# Side-chain replacements in a nanobody against the ribonuclease P protein

The target is the protein component of ribonuclease P from Bacillota, part of the enzyme that trims precursor transfer RNAs. The site is a mostly helical surface and the adjoining loops, where small and nonpolar side chains lie among charged ones.

Target sequence: MLAKRYRLTKRGSFAYVYKKGETARGKHFTLVFVRGKDAPRIGVSVGNKVGHAVVRNKLKRRIRAVIGSKIRAIKPCQAIVAAKKDAAGLTFAEVESEICSLIAKSNLAIDEKKD

Starting nanobody: QVQLQESGGGLVQPGGSLRLSCIASGRISSNYELGWFRQVPGKERTFVSGIDWGLGTEYYVNSVKGRFTISRDRAKNTVYLQMNSLKPEDTAVYYCAAIEITKLLFYWGQGTQVTVSS

Computed backbone of the complex, before any changes:
């Protein structure tokens, strides 16, 4: 579950992130993000190509659950997790692994271990 | 828990090749990604290439795709980066990283310098 205070919900904020953000592309997800100073705010985009409403809502819930479980390890940012059409076929563990991999490769993970 | 030791850096002319190696000590499970980041002075480390330790899926930043090849030898707990067609903009300190992906925990090597210059 991703608490509302960590959600990117304003239409203008989505447009801003897509316009100005850096992009990390995975096989089934794309992470678009802008580094910031405030607590992370993460939006989820699952388009109609992914499936009908039940499928899309299930995938959105899985993505938000992954983000919520990791939110304390994510650096300040505004970000969007965008699902590609094949993402609905993934298991929860596969969704978790790819999203975490994108966060790590984007240098958005708070790294407490050094050297 | 995980310690990493890099080797293979050096000075090379543009168009040349280098092979980086990174030996991991400690437990590397299928939930790890191993790979390489690089850092130019005054900038943050940026991702170069990684490999899913279990599945072997390879990842590359666009600027190195087609020139760099990552591979692993699970028996030796070793990841390699074959760097071909090197360019001056590839000059950086290259760091091996081991990442417990679902925990977002990073382990880093000490870095190896790669310099591409005439």
């Amino acid at each position: 579950m991703l608490a509302k205070r960590y959600r990117l919900t304003k239409r203008g904020s989505f447009a801003y992130v897509y316009k100005k953000g850096e992009t990390a592309r995975g096989k089934h997800f794309t992470l678009v993000f802008v580094r910031g100073k405030d607590a992370p705010r993460i939006g989820v985009s699952v388009g109609n190509k992914v499936g009908h409403a039940v499928v899309r809502n299930k995938l959105k819930r899985r993505i938000r659950a992954v983000i919520g479980s990791k939110i304390r390890a994510i650096k300040p940012c505004q970000a969007i997790v965008a699902a590609k059409k094949d993402a609905a076929g993934l298991t929860f563990a596969e969704v978790e692994s790819e999203i975490c991999s994108l966060i790590a490769k984007s240098n958005l993970a708070i790294d407490e271990k050094k050297d | 828990q995980v310690q990493l030791q890099e080797s293979g850096g050096g000075l090379v002319q543009p168009g040349g090749s280098l092979r980086l190696s990174c030996i991991a000590s400690g437990r590397i499970s299928s939930n790890y990604e191993l790979g390489w980041f690089r850092q130019v002075p005054g900038k943050e480390r940026t991702f170069v290439s990684g490999i899913d330790w279990g599945l072997g899926t390879e990842y590359y930043v666009n600027s190195v795709k087609g020139r760099f090849t990552i591979s692993r030898d699970r028996a030796k707990n070793t990841v390699y980066l074959q760097m071909n067609s090197l360019k001056p903009e590839d000059t950086a300190v290259y760091y091996c990283a081991a990442i417990e992906i679902t925990k977002l925990l990073f382990y880093w090597g000490q870095g190896t310098q790669v310099t591409v210059s005439s």

Every structure and outcome here is computed, and none comes from a binding measurement. Numbering runs sequentially along each chain, without an antibody scheme. Each candidate makes one replacement in the parent sequence, the best nanobody so far, and is compared with it.

## Leucine 104 to serine

What happens when this position in CDR3, the nanobody's third binding loop, becomes small and polar?

Prediction: The candidate is far inferior by the score. Leu104 rests against the target's Cys100 and Ala109, whereas the serine version cannot be placed reliably on the target. Serine probably offers too little nonpolar surface to cover this patch.

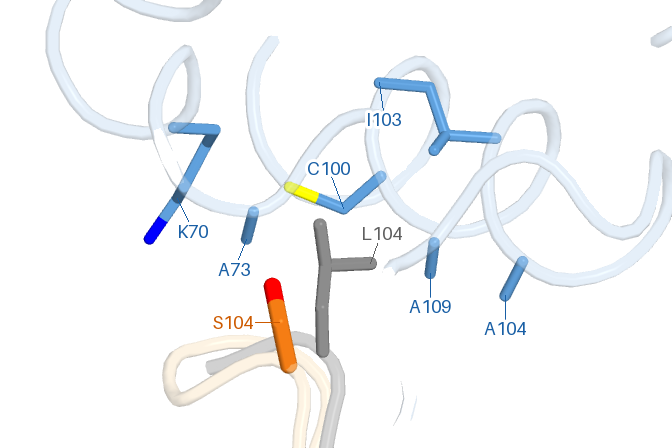
Leucine 104 (gray) to serine (orange), laid onto the parent's pose, with target residues including Cys100, Ile103 and Ala109 in blue. The close-ups each come from a single predicted structure, whose polar contacts are dashed; some don't hold up in repeat predictions, and the text doesn't count them.

## Isoleucine 101 to tyrosine

How does an aromatic ring fare at this CDR3 position?

Prediction: By the score, tyrosine is far inferior. Ile101 sits against Ser97, Cys100 and Ser101 of a target helix, and the replacement leaves no dependable model of the complex. These short target side chains may bring the helix too close to admit a ring.

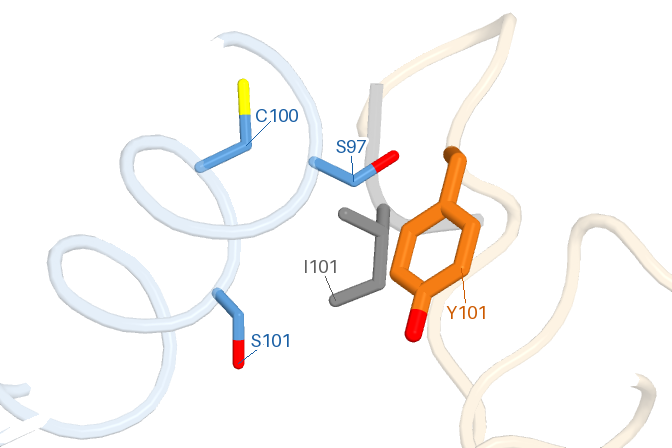
Isoleucine 101 to tyrosine, laid onto the parent's pose beside target Ser97, Cys100 and Ser101.

## Lysine 103 to arginine

Does exchanging one positive CDR3 side chain for another matter?

Prediction: The two are about level by the score, and the parent sequence stays. Lys103 has no consistent target contact, and arginine only grazes the target's Lys70, so the exchange appears to add little.

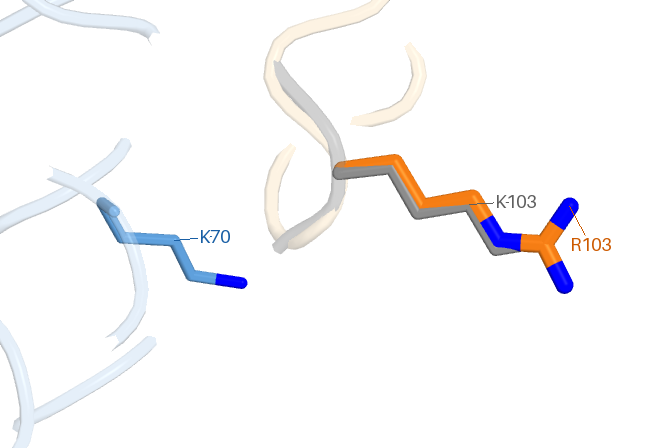
Lysine 103 to arginine, with target Lys70.

## Glutamate 100 to leucine

What follows when an acidic CDR3 residue becomes nonpolar?

Prediction: This candidate is superior by the score and becomes the parent sequence. Neither side chain touches the target consistently, but contacts shift elsewhere. In the nanobody framework, Glu44 trades a hydrogen bond to target Asn107 for a salt bridge with target Lys75. Framework Thr46 now lies against that asparagine, and the backbone of Phe47 hydrogen-bonds to it. In CDR3, Ile99 loses its close contact with target Ala104.

Leucine may alter how the loop sits, though no direct contact explains the gain.

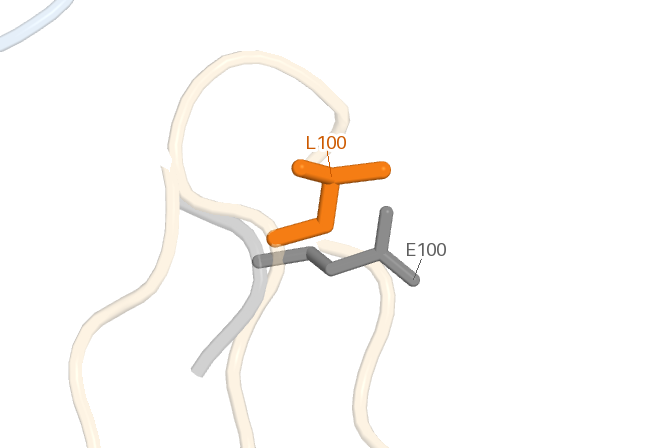
Glutamate 100 to leucine, with no target residue close enough to draw.

## Isoleucine 99 to serine

Can a small polar residue serve near the start of CDR3?

Prediction: Serine is far inferior by the score. Ile99 only brushes target Ala104 in the parent sequence, yet without it the nanobody's placement becomes uncertain. So light a contact hardly explains the loss; isoleucine may instead support the loop's shape.

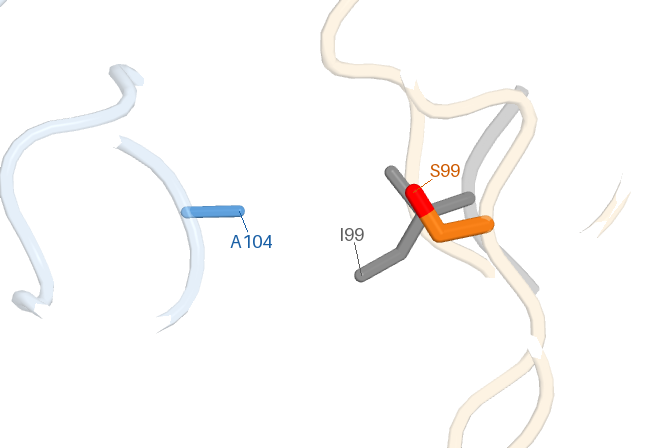
Isoleucine 99 to serine, near target Ala104.

## Phenylalanine 106 to glycine

What does removing this CDR3 side chain do?

Prediction: The result is far inferior by the score. Phe106 covers target Ala104 and Ala109, where helix gives way to loop, and the glycine candidate yields no trustworthy arrangement. The two alanines plausibly form a low, nonpolar platform for the ring.

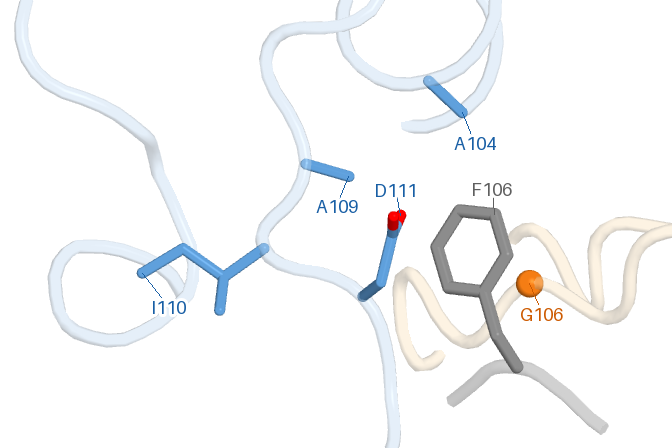
Phenylalanine 106 to glycine, with target Ala104, Ala109, Ile110 and Asp111.

## Threonine 102 to serine

Does one methyl group at this CDR3 position make a difference?

Prediction: By the score, the candidate is inferior. Both residues hydrogen-bond through their backbone to target Lys70, but serine loses threonine's contact with target Glu96. That lost packing is the likely cost.

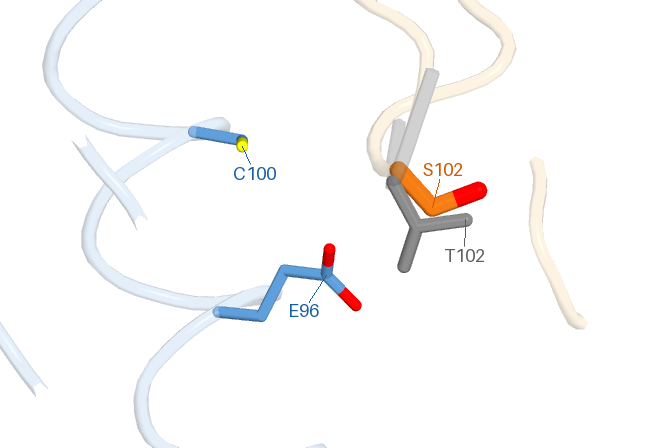
Threonine 102 to serine, beside target Glu96 and Cys100.

## Lysine 103 to tyrosine

How does a neutral ring compare with lysine in CDR3?

Prediction: Tyrosine is inferior by the score. Either side chain makes only glancing contact with target Lys70. Meanwhile target Asn107 loses its contacts with framework Thr46 and Phe47, and hydrogen-bonds instead to the nanobody's Glu44 and the backbone of Arg45. This shift or the lost charge may contribute, but the local contact gives no explanation.

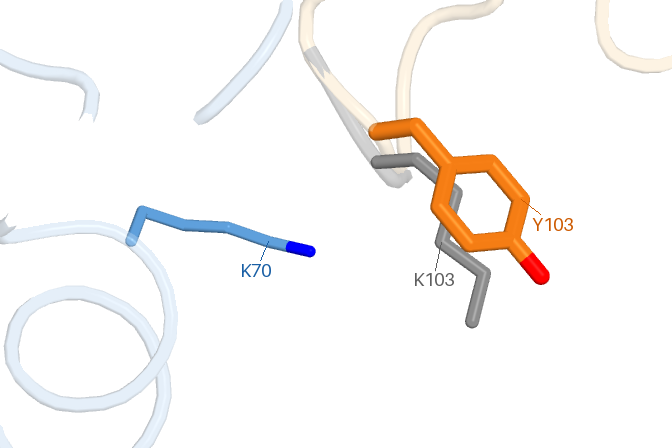
Lysine 103 to tyrosine, with target Lys70.

## Tyrosine 59 to aspartate

What comes of placing a negative charge in CDR2?

Prediction: The replacement is inferior by the score. Tyr59 leans on target Lys105, and aspartate keeps that contact while adding a salt bridge. Nanobody Glu33 also gains a bridge to that lysine, and Ile99 regains its contact with target Ala104. Target Asn107 loses framework Thr46 and Phe47 as partners and bonds to the backbone of framework Arg45.

Salt bridges must repay the cost of taking charges out of water, so these may not make up for the lost ring and framework contacts.

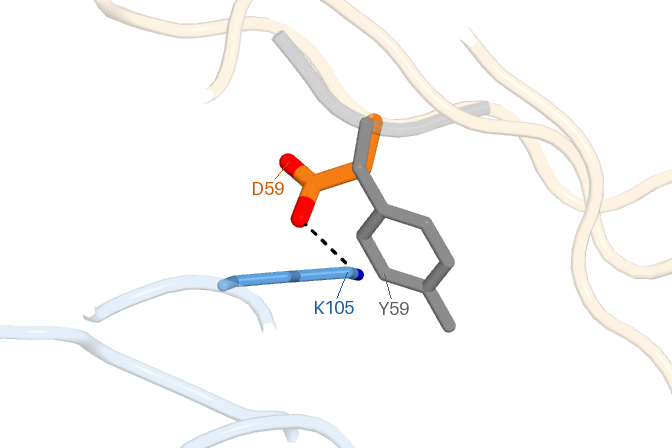
Tyrosine 59 to aspartate, beside target Lys105.

## Phenylalanine 106 to threonine

Can a short, branched side chain stand in for the CDR3 ring?

Prediction: Threonine is far inferior by the score. Phenylalanine lies across target Ala104 and Ala109, while this candidate has no reliable placement. Together with the glycine result, this suggests that the position needs a broad nonpolar surface.

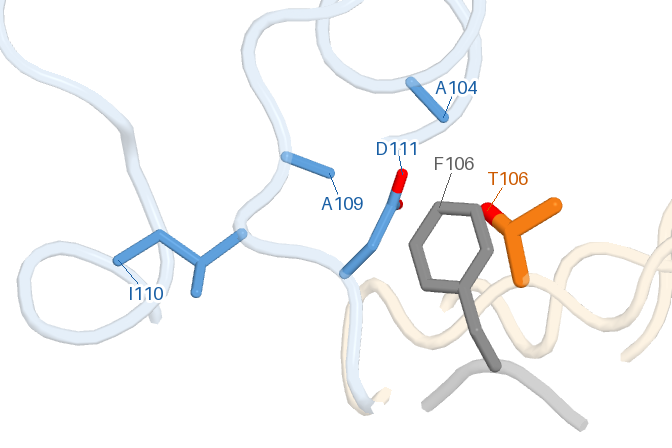
Phenylalanine 106 to threonine, with target Ala104, Ala109, Ile110 and Asp111.

## Leucine 105 to glycine

What is the effect of glycine at this point in CDR3?

Prediction: By the score, it is far inferior. Leu105 has no lasting target contact, yet the modelled complex becomes uncertain without it. Contacts do not account for this; glycine may loosen the backbone that positions the neighboring Leu104 and Phe106.

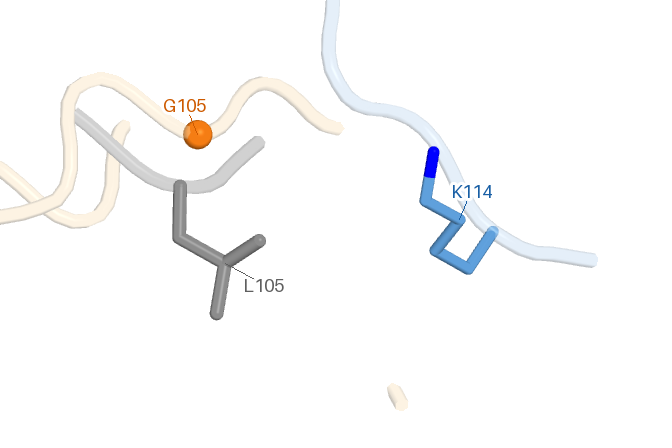
Leucine 105 to glycine, with target Lys114.

## Threonine 102 to arginine

How does a long, positive side chain fare here in CDR3?

Prediction: Arginine is far superior by the score and joins Leu100 in the parent sequence. The backbone hydrogen bond to target Lys70 remains. Where threonine's side chain meets only target Glu96, arginine extends along Ala93, Glu96 and Ser97 of the helix and forms a salt bridge with Glu96. Framework Arg45 also gains a salt bridge with target Asp111.

Greater reach and complementary charge probably both help, which fits the loss seen with the smaller serine.

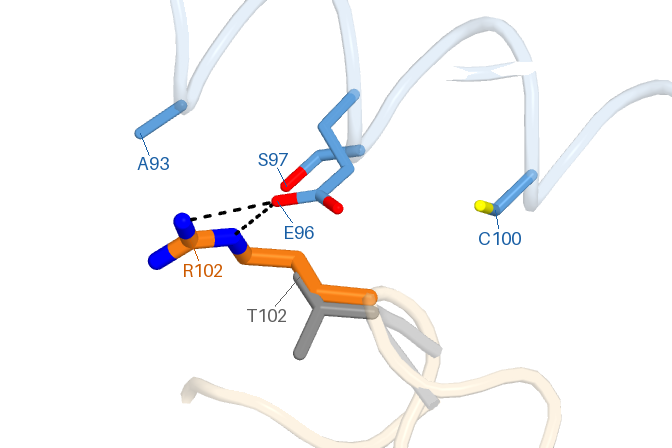
Threonine 102 to arginine, with target Ala93, Glu96, Ser97 and Cys100.

## Leucine 104 to glycine

With Arg102 in place, what does removing this CDR3 side chain do?

Prediction: The candidate is far inferior by the score. Leu104 now nestles among target Lys70, Cys100 and Ile103, and the glycine version cannot be positioned with any certainty. As with serine, lost nonpolar packing is the likely cause.

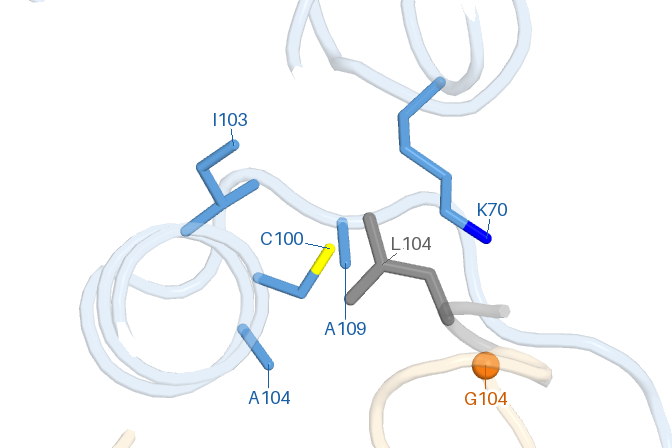
Leucine 104 to glycine, with target residues including Lys70, Cys100 and Ile103.

## Leucine 104 to tryptophan

What if the same position takes a larger nonpolar side chain?

Prediction: Tryptophan is also far inferior by the score. It keeps leucine's target partners, adds Ala73, Ile74 and Ala109, and hydrogen-bonds to the backbone of Cys100. Its own backbone bonds to that of target Glu112. Nearby, nanobody Leu105 reaches target Glu112, and the backbone of Phe106 bonds to target Asp111.

The framework, however, loses the salt bridges from Glu44 to target Lys75 and from Arg45 to target Asp111. Target Asn107 exchanges its contact with Thr46 for a hydrogen bond to Glu44. The bulky ring may force a less favorable seating, so more local contacts need not mean stronger predicted binding.

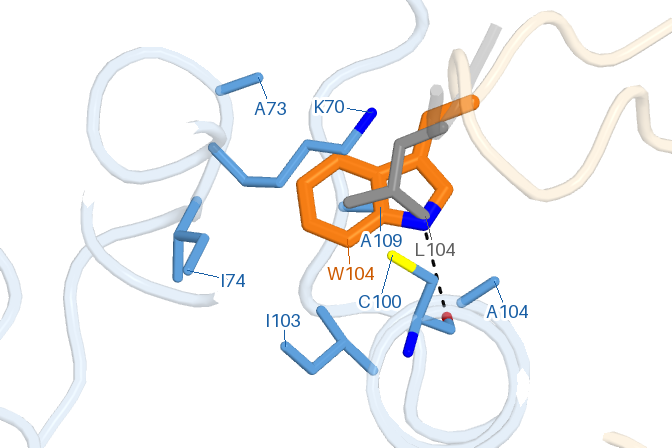
Leucine 104 to tryptophan, with target residues including Lys70, Ala73, Ile74, Cys100 and Ile103.

## Leucine 105 to valine

Does a shorter nonpolar residue at this CDR3 position change anything?

Prediction: The score is essentially unchanged, and leucine stays. Neither residue keeps a contact with the target. Valine may preserve a restraint on the loop that glycine cannot supply.

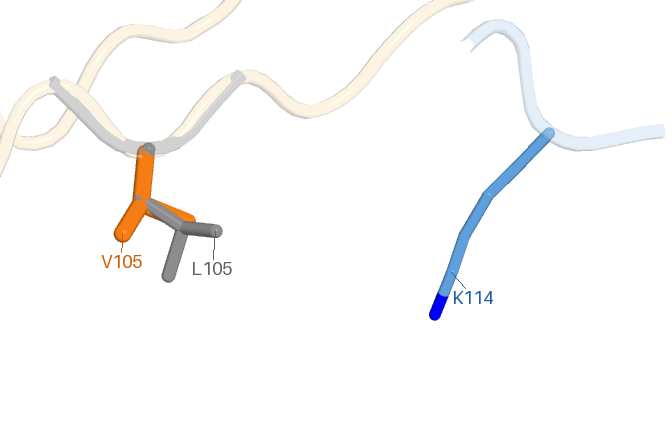
Leucine 105 to valine, with target Lys114.

## Isoleucine 101 to tryptophan

How does a double ring do at this CDR3 position?

Prediction: By the score, tryptophan is far inferior. Isoleucine's fit against target Ser97, Cys100 and Ser101 gives way to an unreliable complex. As with tyrosine, crowding against the helix is a reasonable inference.

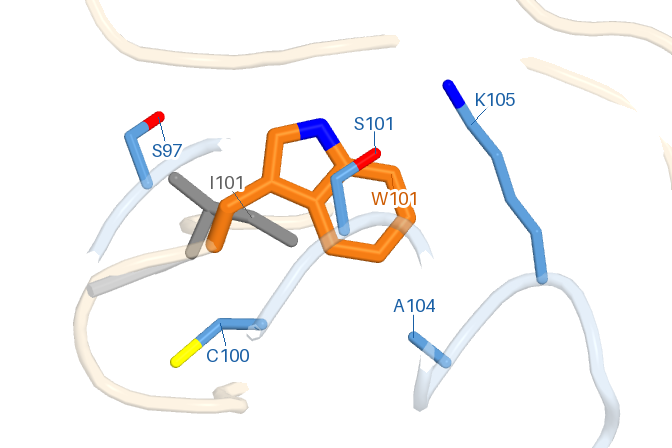
Isoleucine 101 to tryptophan, with target residues including Ser97, Cys100 and Ser101.

## Isoleucine 101 to valine

What happens when the same side chain is one carbon smaller?

Prediction: Valine roughly ties by the score, so the parent sequence is kept. It touches the same target residues, Ser97, Cys100 and Ser101, suggesting that a compact, branched side chain is enough.

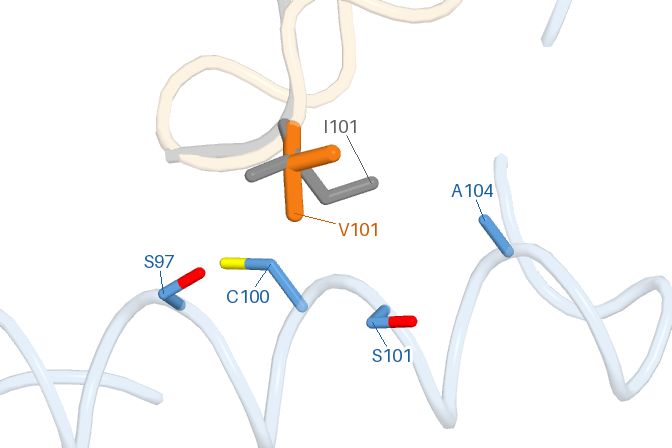
Isoleucine 101 to valine, with target Ser97, Cys100, Ser101 and Ala104.

## The resulting design

The best design carries glutamate 100 to leucine and threonine 102 to arginine. It is far superior to the starting nanobody by the score, and its interface is predicted with confidence.

Final sequence: QVQLQESGGGLVQPGGSLRLSCIASGRISSNYELGWFRQVPGKERTFVSGIDWGLGTEYYVNSVKGRFTISRDRAKNTVYLQMNSLKPEDTAVYYCAAILIRKLLFYWGQGTQVTVSS

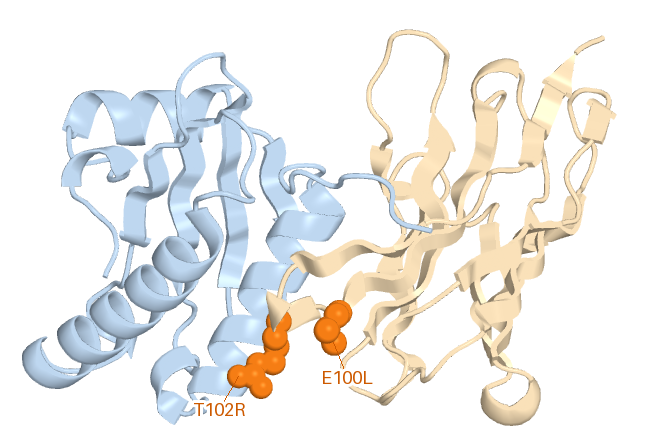
The final complex, with the target pale blue, the nanobody pale orange, and its changed side chains, Leu100 and Arg102, as orange spheres.

## What this target wants from a binder

The predictions favor a nonpolar CDR3 core sized to the target surface around Cys100 and Ala104: isoleucine or valine at nanobody position 101, leucine at 104 and phenylalanine at 106. Beside this core they favor arginine at 102, which reaches target Glu96. Outside CDR3, the nanobody's Phe47 and Tyr59 meet target Lys105, while its Glu44 pairs with target Arg35 and Lys75, and its Arg45 and Trp108 engage target Asp111.

Nanobody positions with little direct contact also count. The predictions favor isoleucine at 99, leucine at 100, lysine or arginine at 103, and leucine or valine at 105. They argue against large rings at 101 and 104, very small residues at 99, 102, 104, 105 and 106, tyrosine at 103, and giving up Tyr59 for a salt bridge from aspartate.